# A nanobody against an LprI family protein

The target is a protein of the LprI lysozyme inhibitor family from Xanthomonadales. Its binding site lies on helices, where a hydrophobic patch of methionine, isoleucine and aromatic side chains adjoins a polar surface rich in aspartate and serine.

Target sequence: MDTAIGDTEIEECASQDLSRADSALDLTYKATLATLDKMTSDGDKGAAEAKEQLIAAQRKWDDFRKSDCDVVFYLNVEGSIRIPETMKCMANHADHRRQQLQHLFD

Starting binder, a nanobody (VHH): QVQLVESGGGLVQAGGSLRLSCAASESILIFYSIGWFRQAPGPEREFVATIRGIIGETYYRNSVKGRFTISRDNAKNTVYLQMNNMKPEDTAVYYCAARTGSLSDDPEDYRYWGQGTQVTVSS

In silico complex, binder last:
């Protein structure tokens, strides 16, 4: 949702985009873990360790996203755009991470 | 890191009400999803309710819908679980937990956890 008329509509659009981006990332992340589990049960000798590293990487990515977007939060002294700009930052990070995971097996 | 402290547990008669509080150490709860989980005698923490702090979007375990309400007070950095019409089956240690992603009913998705508060419902 890229069009809004007032501050409330801007926040609602940013909120919807963040929810969409996070939900899509969660789905992709869970599917990636399931693929690694299947590979382990099929006898792939590295997939269990790859899964452990993915879990660790995702936690570090989550910490990074929050800190990176906190910069946006603290740079916006005007109250009306602080929240939607932070949400846009978080959504953009989630979309990029989802794309990285979608291509993990390419 | 985020520190979470539950309070408000105790003994209540069946049909009664209790409100749990989950206080956060920082004013960043509006960027987290906060979940309530409970553990009765047995191995697993059971999902109860969750709220996405910034929007107030909520999701409930079916068995508590209509009886429990999750809410937030951003000024106090606190999430509440209002529990009405309580049943003996609600007896458990209640935990609050936080994650930065979407709403989730899976305790494995939550990174930060409180220490828990005991809730006991007498018949």
């Amino acid at each position: 949702m890229d069009t809004a008329i007032g501050d409330t509509e801007i926040e609602e659009c940013a909120s919807q985009d963040l929810s969409r981006a996070d939900s899509a990332l969660d789905l992709t992340y869970k599917a990636t873990l399931a693929t690694l589990d299947k590979m382990t049960s099929d006898g792939d000798k590295g997939a269990a360790e790859a899964k452990e590293q993915l879990i660790a990487a995702q936690r570090k990515w989550d910490d990074f996203r929050k800190s990176d977007c906190d910069v946006v939060f603290y740079l916006n002294v005007e109250g009306s755009i602080r929240i939607p700009e932070t949400m846009k930052c978080m959504a953009n990070h989630a979309d990029h991470r989802r794309q990285q995971l979608q291509h993990l097996f390419d | 890191q985020v520190q979470l402290v539950e309070s408000g547990g105790g003994l209540v008669q069946a049909g009664g009400s209790l409100r749990l509080s989950c206080a956060a150490s920082e004013s960043i709860l509006i960027f987290y999803s906060i979940g309530w989980f409970r553990q009765a005698p047995g191995p697993e923490r059971e999902f109860v309710a969750t709220i996405r702090g910034i929007i107030g979007e909520t999701y409930y375990r079916n068995s508590v819908k209509g009886r429990f309400t999750i809410s937030r007070d951003n000024a106090k950095n606190t999430v509440y679980l209002q529990m009405n019409n309580m049943k003996p089956e609600d007896t458990a240690v209640y935990y609050c937990a936080a994650r930065t992603g979407s709403l989730s009913d899976d305790p494995e998705d939550y990174r930060y956890w409180g220490q828990g508060t005991q809730v006991t419902v007498s018949s």

Residues are numbered sequentially along each chain, without an antibody numbering scheme. Every structure and effect on binding described here comes from computation, not experiment.

In the starting model, the binder's three complementarity-determining loops divide the site. Phe31 of CDR1 lies against the target's Thr86 and Met90, and Ile54 of CDR2 against its Ile83 and Met87. From CDR3, Arg99, Asp109 and Arg111 form salt bridges with the target's Asp26, Lys30 and Asp63, respectively.

## CDR3 and the neighbouring CDR1

Trial 1 introduces S27L and G101W. The predicted effect is a tighter hold on the target. Gly101 of CDR3 only grazes the target's Asp22 and Arg65, whereas tryptophan spreads over its Leu18, Ser19, Asp22, Met87 and Met90. The binder shifts, bringing its Ile28 onto the target's Phe73 and its Ile30 onto Ile83, while its Arg99 leaves Asp26. Position 27 makes no lasting contact before or after, so the broad indole ring is the likelier source of the gain. Both mutations enter the working design, the best so far and the basis of the next trial.

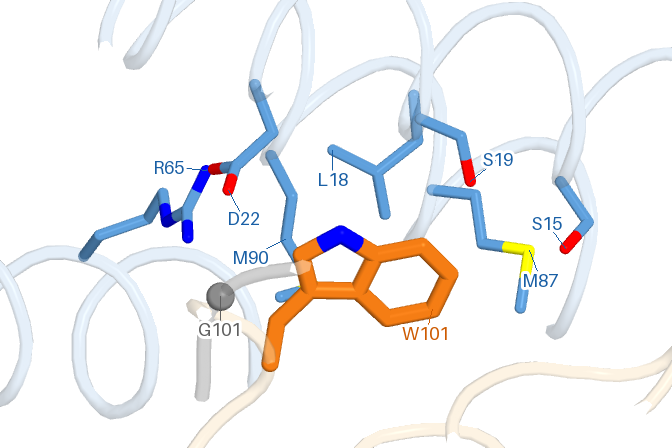
G101W, with the old side chain in gray, the new in orange, and target residues including Leu18, Asp22, Met87 and Met90 in blue. Each close-up shows one of several predicted models, with close polar atoms joined by dashes; some don't hold up in repeat predictions, and the text doesn't count them.

In trial 2, the binder acquires R99P and L103I, and the complex is predicted to be less stable. Arg99, now paired with the target's Asp62, gives way to an uncharged residue that also restricts the backbone. Ile103 loses leucine's slight contact with the target's Asp22, and the binder moves, taking Trp101 off the target's Leu18. Lost charge and altered loop shape may both contribute. The working design stays as it is.

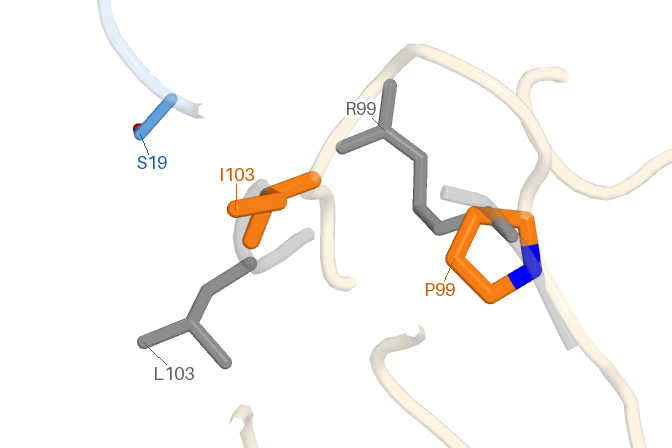
R99P and L103I near the target's Ser19, with the old binder laid onto the new pose.

Introduced in trial 3, I30T and D109S severely impair predicted binding and are dropped. In the working design, Ile30 rests on the target's Ile83 and Asp109 pairs with its Arg59. The variant cannot be placed reliably on the target, so the explanation is an inference: threonine offers less hydrophobic surface, and serine cannot form a salt bridge.

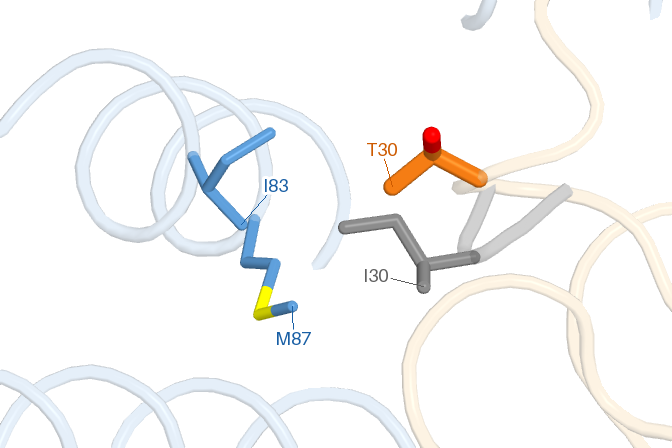
I30T beside the target's Ile83 and Met87.

Trial 4 makes Y32K and W101G. The expected hold is far looser, and neither is kept. No dependable pose emerges. Glycine removes the ring that covers the target's Leu18, Met87 and Met90, while lysine replaces a tyrosine lying against the target's Lys66 and may repel that residue.

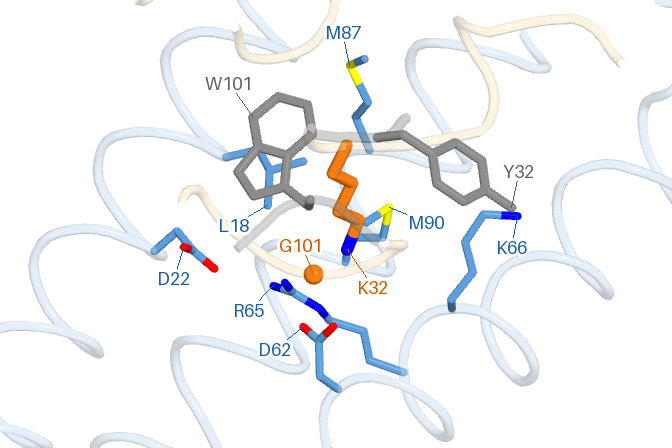
W101G and Y32K laid onto the earlier pose, with target residues including Leu18, Lys66, Met87 and Met90.

## The CDR1 and CDR2 flanks

With S33T and E57D in trial 5, the modelled complex becomes far more stable. Neither new residue makes a steady contact, and the shorter Asp57 gives up a hydrogen bond to the target's Ser19. Instead, the binder resettles. Its Val2 and the backbone of its Glu26 reach the target's Lys66, and its Ile28 reaches Tyr74, while Arg52 and Ile54 in CDR2 lose contacts. The gain may come from this move toward CDR1, though the contacts do not show how either mutation causes it. Both are carried forward.

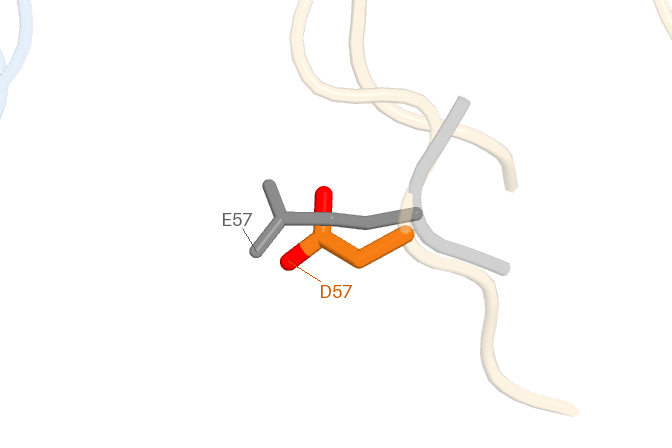
E57D, with the old binder laid onto the new pose and no target residue near enough to draw.

In trial 6, I28V and T100I impair computed binding and are set aside. The binder's Ile28 spans the target's Phe73 and Tyr74, but valine, one carbon smaller, reaches only Phe73. In CDR3, Ile100 lies against the target's Arg65 and Lys66 but lacks the hydroxyl of threonine, and the hydrogen bond to Asp62 disappears. Either loss could account for the result.

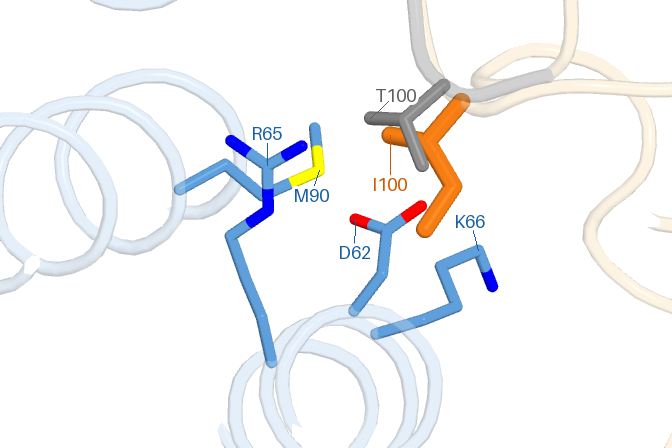
T100I among the target's Asp62, Arg65, Lys66 and Met90.

## CDR3 against the acidic surface

Trial 7 brings in W101Q and S102R. The predicted grip is much weaker, so the working design stands. Its Trp101 now covers the target's Ser15, Leu18, Ser19, Asp22 and Met87 and hydrogen-bonds to Ser19, while its Ser102 brushes Asp22 and Ser23. The variant finds no convincing placement. Glutamine probably cannot replace the ring's surface, and arginine may be hard to accommodate despite the nearby acids.

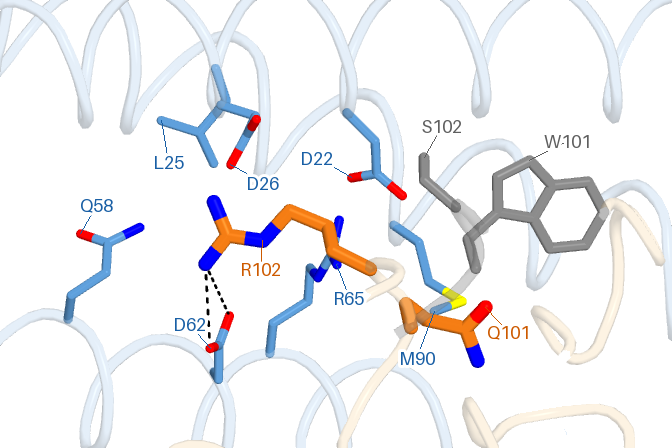
W101Q and S102R with target residues including Asp22, Asp26, Asp62 and Arg65.

Given R99K and T100E in trial 8, the complex is expected to be far less stable. In the working design, Arg99 again pairs with the target's Asp26, and Thr100 hydrogen-bonds to its Asp62. Lysine keeps the charge but not the forked geometry of arginine, and glutamate would bring negative charge toward Asp62. Without a reliable pose, these causes remain conjecture. The pair is discarded.

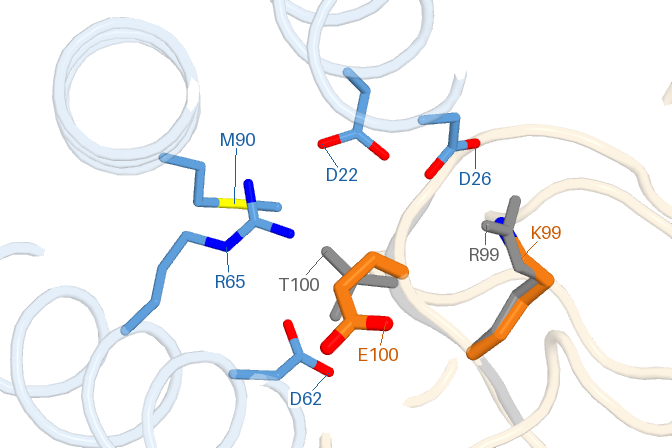
T100E and R99K laid onto the earlier pose, near the target's Asp22, Asp26, Asp62 and Arg65.

In trial 9, T100G and L103F improve predicted binding. Glycine surrenders the hydrogen bond to the target's Asp62, and position 103 makes no steady contact with either side chain. The gains appear elsewhere: the backbones of the binder's Trp101 and Ser102 now hydrogen-bond to the target's Asp22, and its Tyr32 meets the target's Met90. Glycine's flexibility may let the loop settle closer, although an indirect effect of Phe103 cannot be excluded. Both mutations join the working design.

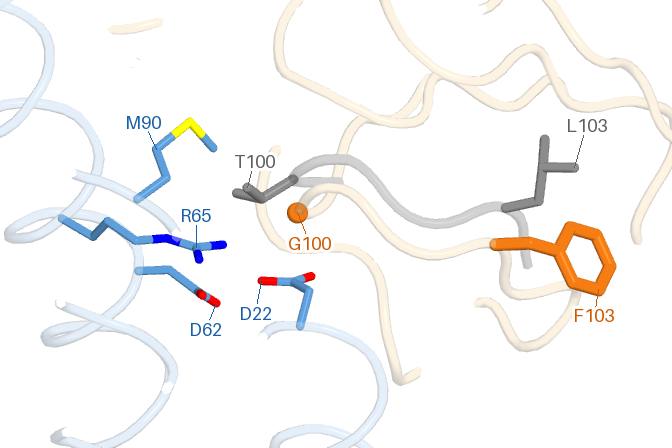
T100G and L103F with the target's Asp22, Asp62, Arg65 and Met90.

Trial 10 combines R99K with W101R. The computed hold is far looser, and both are rejected. The binder has no well-defined position once the arginine paired with the target's Asp26 and the tryptophan over its Leu18 and Met87 are replaced. As with glycine and glutamine at position 101, loss of the aromatic surface is a plausible cause, though R99K also features in another steep decline.

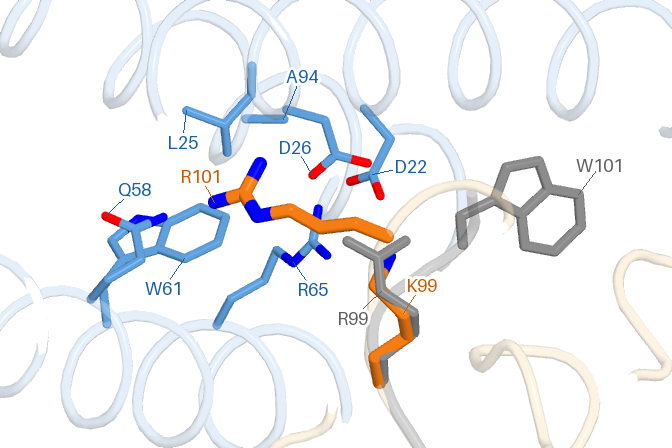
W101R and R99K laid onto the earlier pose, with target residues including Asp22, Asp26, Trp61 and Arg65.

## The hydrophobic patch and the base of CDR3

When the binder takes on F31I and R111K in trial 11, the modelled complex is far less stable. Phe31 of the working design nests among the target's Phe73, Ile83, Thr86, Met87 and Met90. Its Arg111 lies along the target's Arg59 and Asp62, hydrogen-bonds to the Arg59 backbone and pairs with Asp63. The variant yields no trustworthy pose; isoleucine probably underfills the patch, and lysine may not sustain the whole polar network. Neither is retained.

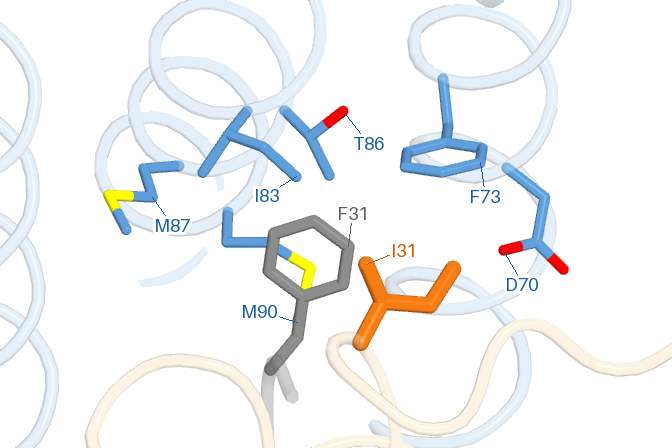
F31I with the target's Asp70, Phe73, Ile83, Thr86, Met87 and Met90.

Introduced in trial 12, L27M and F31I greatly impair predicted binding and are also dropped. This time there is a pose to inspect. The binder's Met27 lies on the target's Lys66, as leucine does, but its Ile31 loses Phe73 and Thr86. Other contacts lapse too, including the binder's Ile28 with the target's Tyr74 and its Tyr32 with Lys66. The evidence points toward the missing ring, without isolating it.

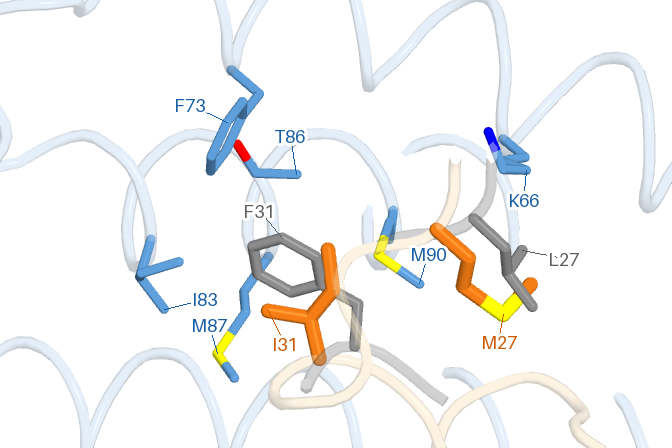
F31I and L27M with target residues including Lys66, Phe73, Thr86 and Met90.

Trial 13 pairs I28V with Y112R. The expected hold is much looser, leaving the working design unchanged. Its Tyr112 hydrogen-bonds to the target's Asp63, which already pairs with the binder's Arg111, so a second arginine might crowd like charges together. Valine at position 28 may again fall short of the target's Tyr74. The variant's placement is too uncertain to check either idea.

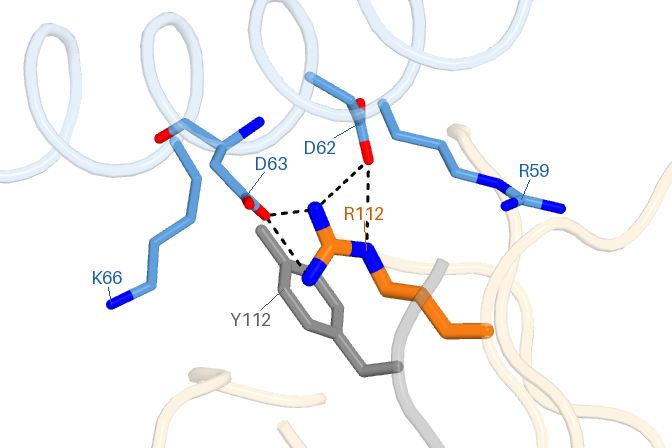
Y112R near the target's Arg59, Asp62, Asp63 and Lys66.

With F31L and I55L in trial 14, the complex is predicted to be less stable, and the pair is not adopted. The binder's Leu31 keeps most of the patch but misses the target's Phe73, and its Ile28 slips off Tyr74. Position 55 in CDR2 only skims the target's Ser15 with either side chain, so position 31 is the more likely cause.

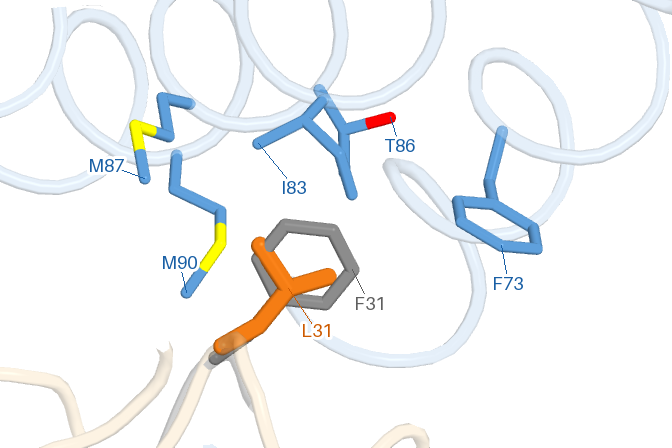
F31L among the target's Phe73, Ile83, Thr86, Met87 and Met90.

In trial 15, F31W and R111Y sharply impair modelled binding and are discarded. No credible pose results. Tryptophan may be too bulky for the space that the binder's Phe31 occupies, but tyrosine at position 111 also forfeits the salt bridge to the target's Asp63, so the two effects cannot be separated.

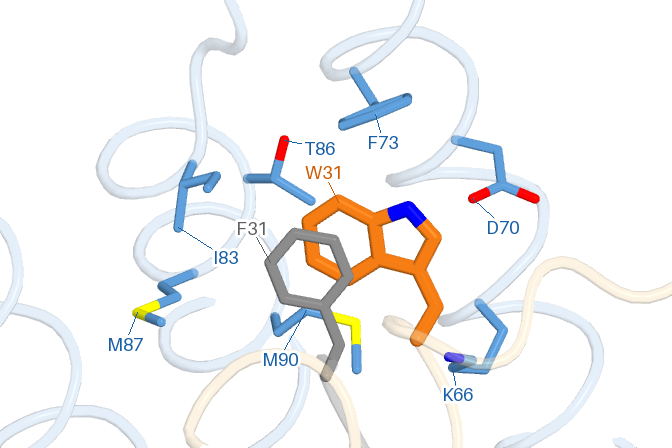
F31W with target residues including Lys66, Phe73, Ile83 and Met90.

## The target helix around Ser19 and Ser23

Trial 16 makes R52S and S102F. The predicted hold is looser, and neither is kept. The binder's Arg52 has only a marginal contact to lose, with the target's Ser19. Its Ser102, however, hydrogen-bonds to the target's Asp22 and Ser23, and phenylalanine trades those bonds for packing against Ser23 and Asp26, probably a poor exchange on so polar a surface. The binder's Ile54 gains contact with the target's Met87, but its Asp109 comes close to the like-charged Asp26.

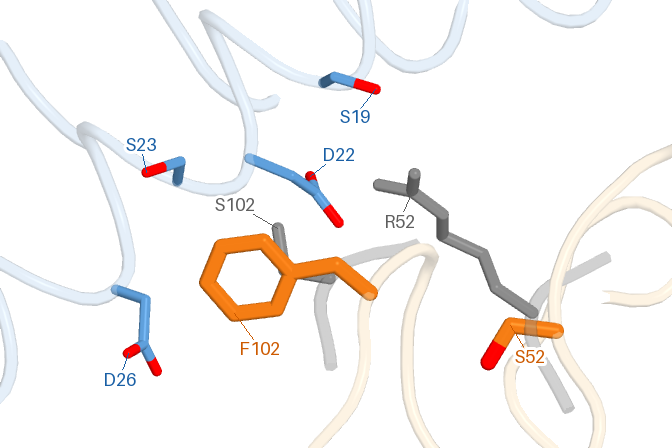
S102F and R52S beside the target's Ser19, Asp22, Ser23 and Asp26.

## The interface as a whole

The best design is that of trial 9, carrying S27L, S33T, E57D, T100G, G101W and L103F. It is predicted to bind far better than the starting nanobody, and its interface is modelled with confidence.

Final sequence: QVQLVESGGGLVQAGGSLRLSCAASELILIFYTIGWFRQAPGPEREFVATIRGIIGDTYYRNSVKGRFTISRDNAKNTVYLQMNNMKPEDTAVYYCAARGWSFSDDPEDYRYWGQGTQVTVSS

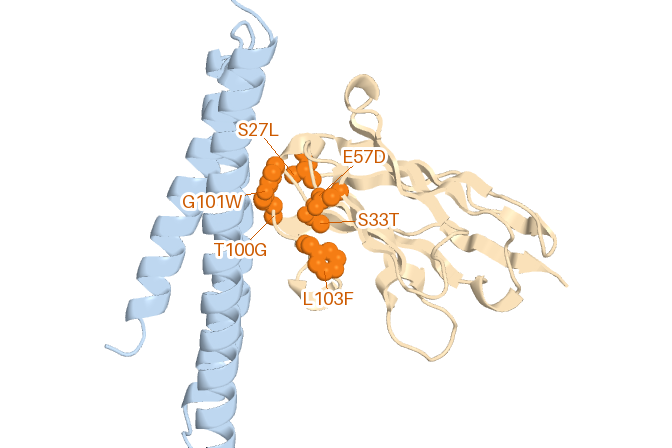
The final complex, with the target in pale blue, the binder in pale orange and side chains that differ from the start as orange spheres.

The predictions favor a binder with two aromatic anchors: Phe31 in the target's patch from Phe73 to Met90, and Trp101 across its Ser15 to Asp22 and Met87. In CDR1, Ile28 and Ile30 extend the hydrophobic cover, while Leu27 and Tyr32 lie against the target's Lys66. In CDR3, small residues beside the tryptophan, Gly100 and Ser102, accompany hydrogen bonding to the target's Asp22 and Ser23. The binder's Arg99, Asp109 and Arg111 complement the target's Asp26, Lys30 and Asp63, and its Tyr112 adds a hydrogen bond to Asp63. Thr33 and Asp57 are favored as a pair, apparently for how they seat the binder.

Because the mutations come in pairs, each single preference is an inference. With that limit, the predictions argue against replacing either anchor, shortening Ile28, placing bulky or acidic side chains next to Trp101, or exchanging Arg99 or Arg111, even for lysine.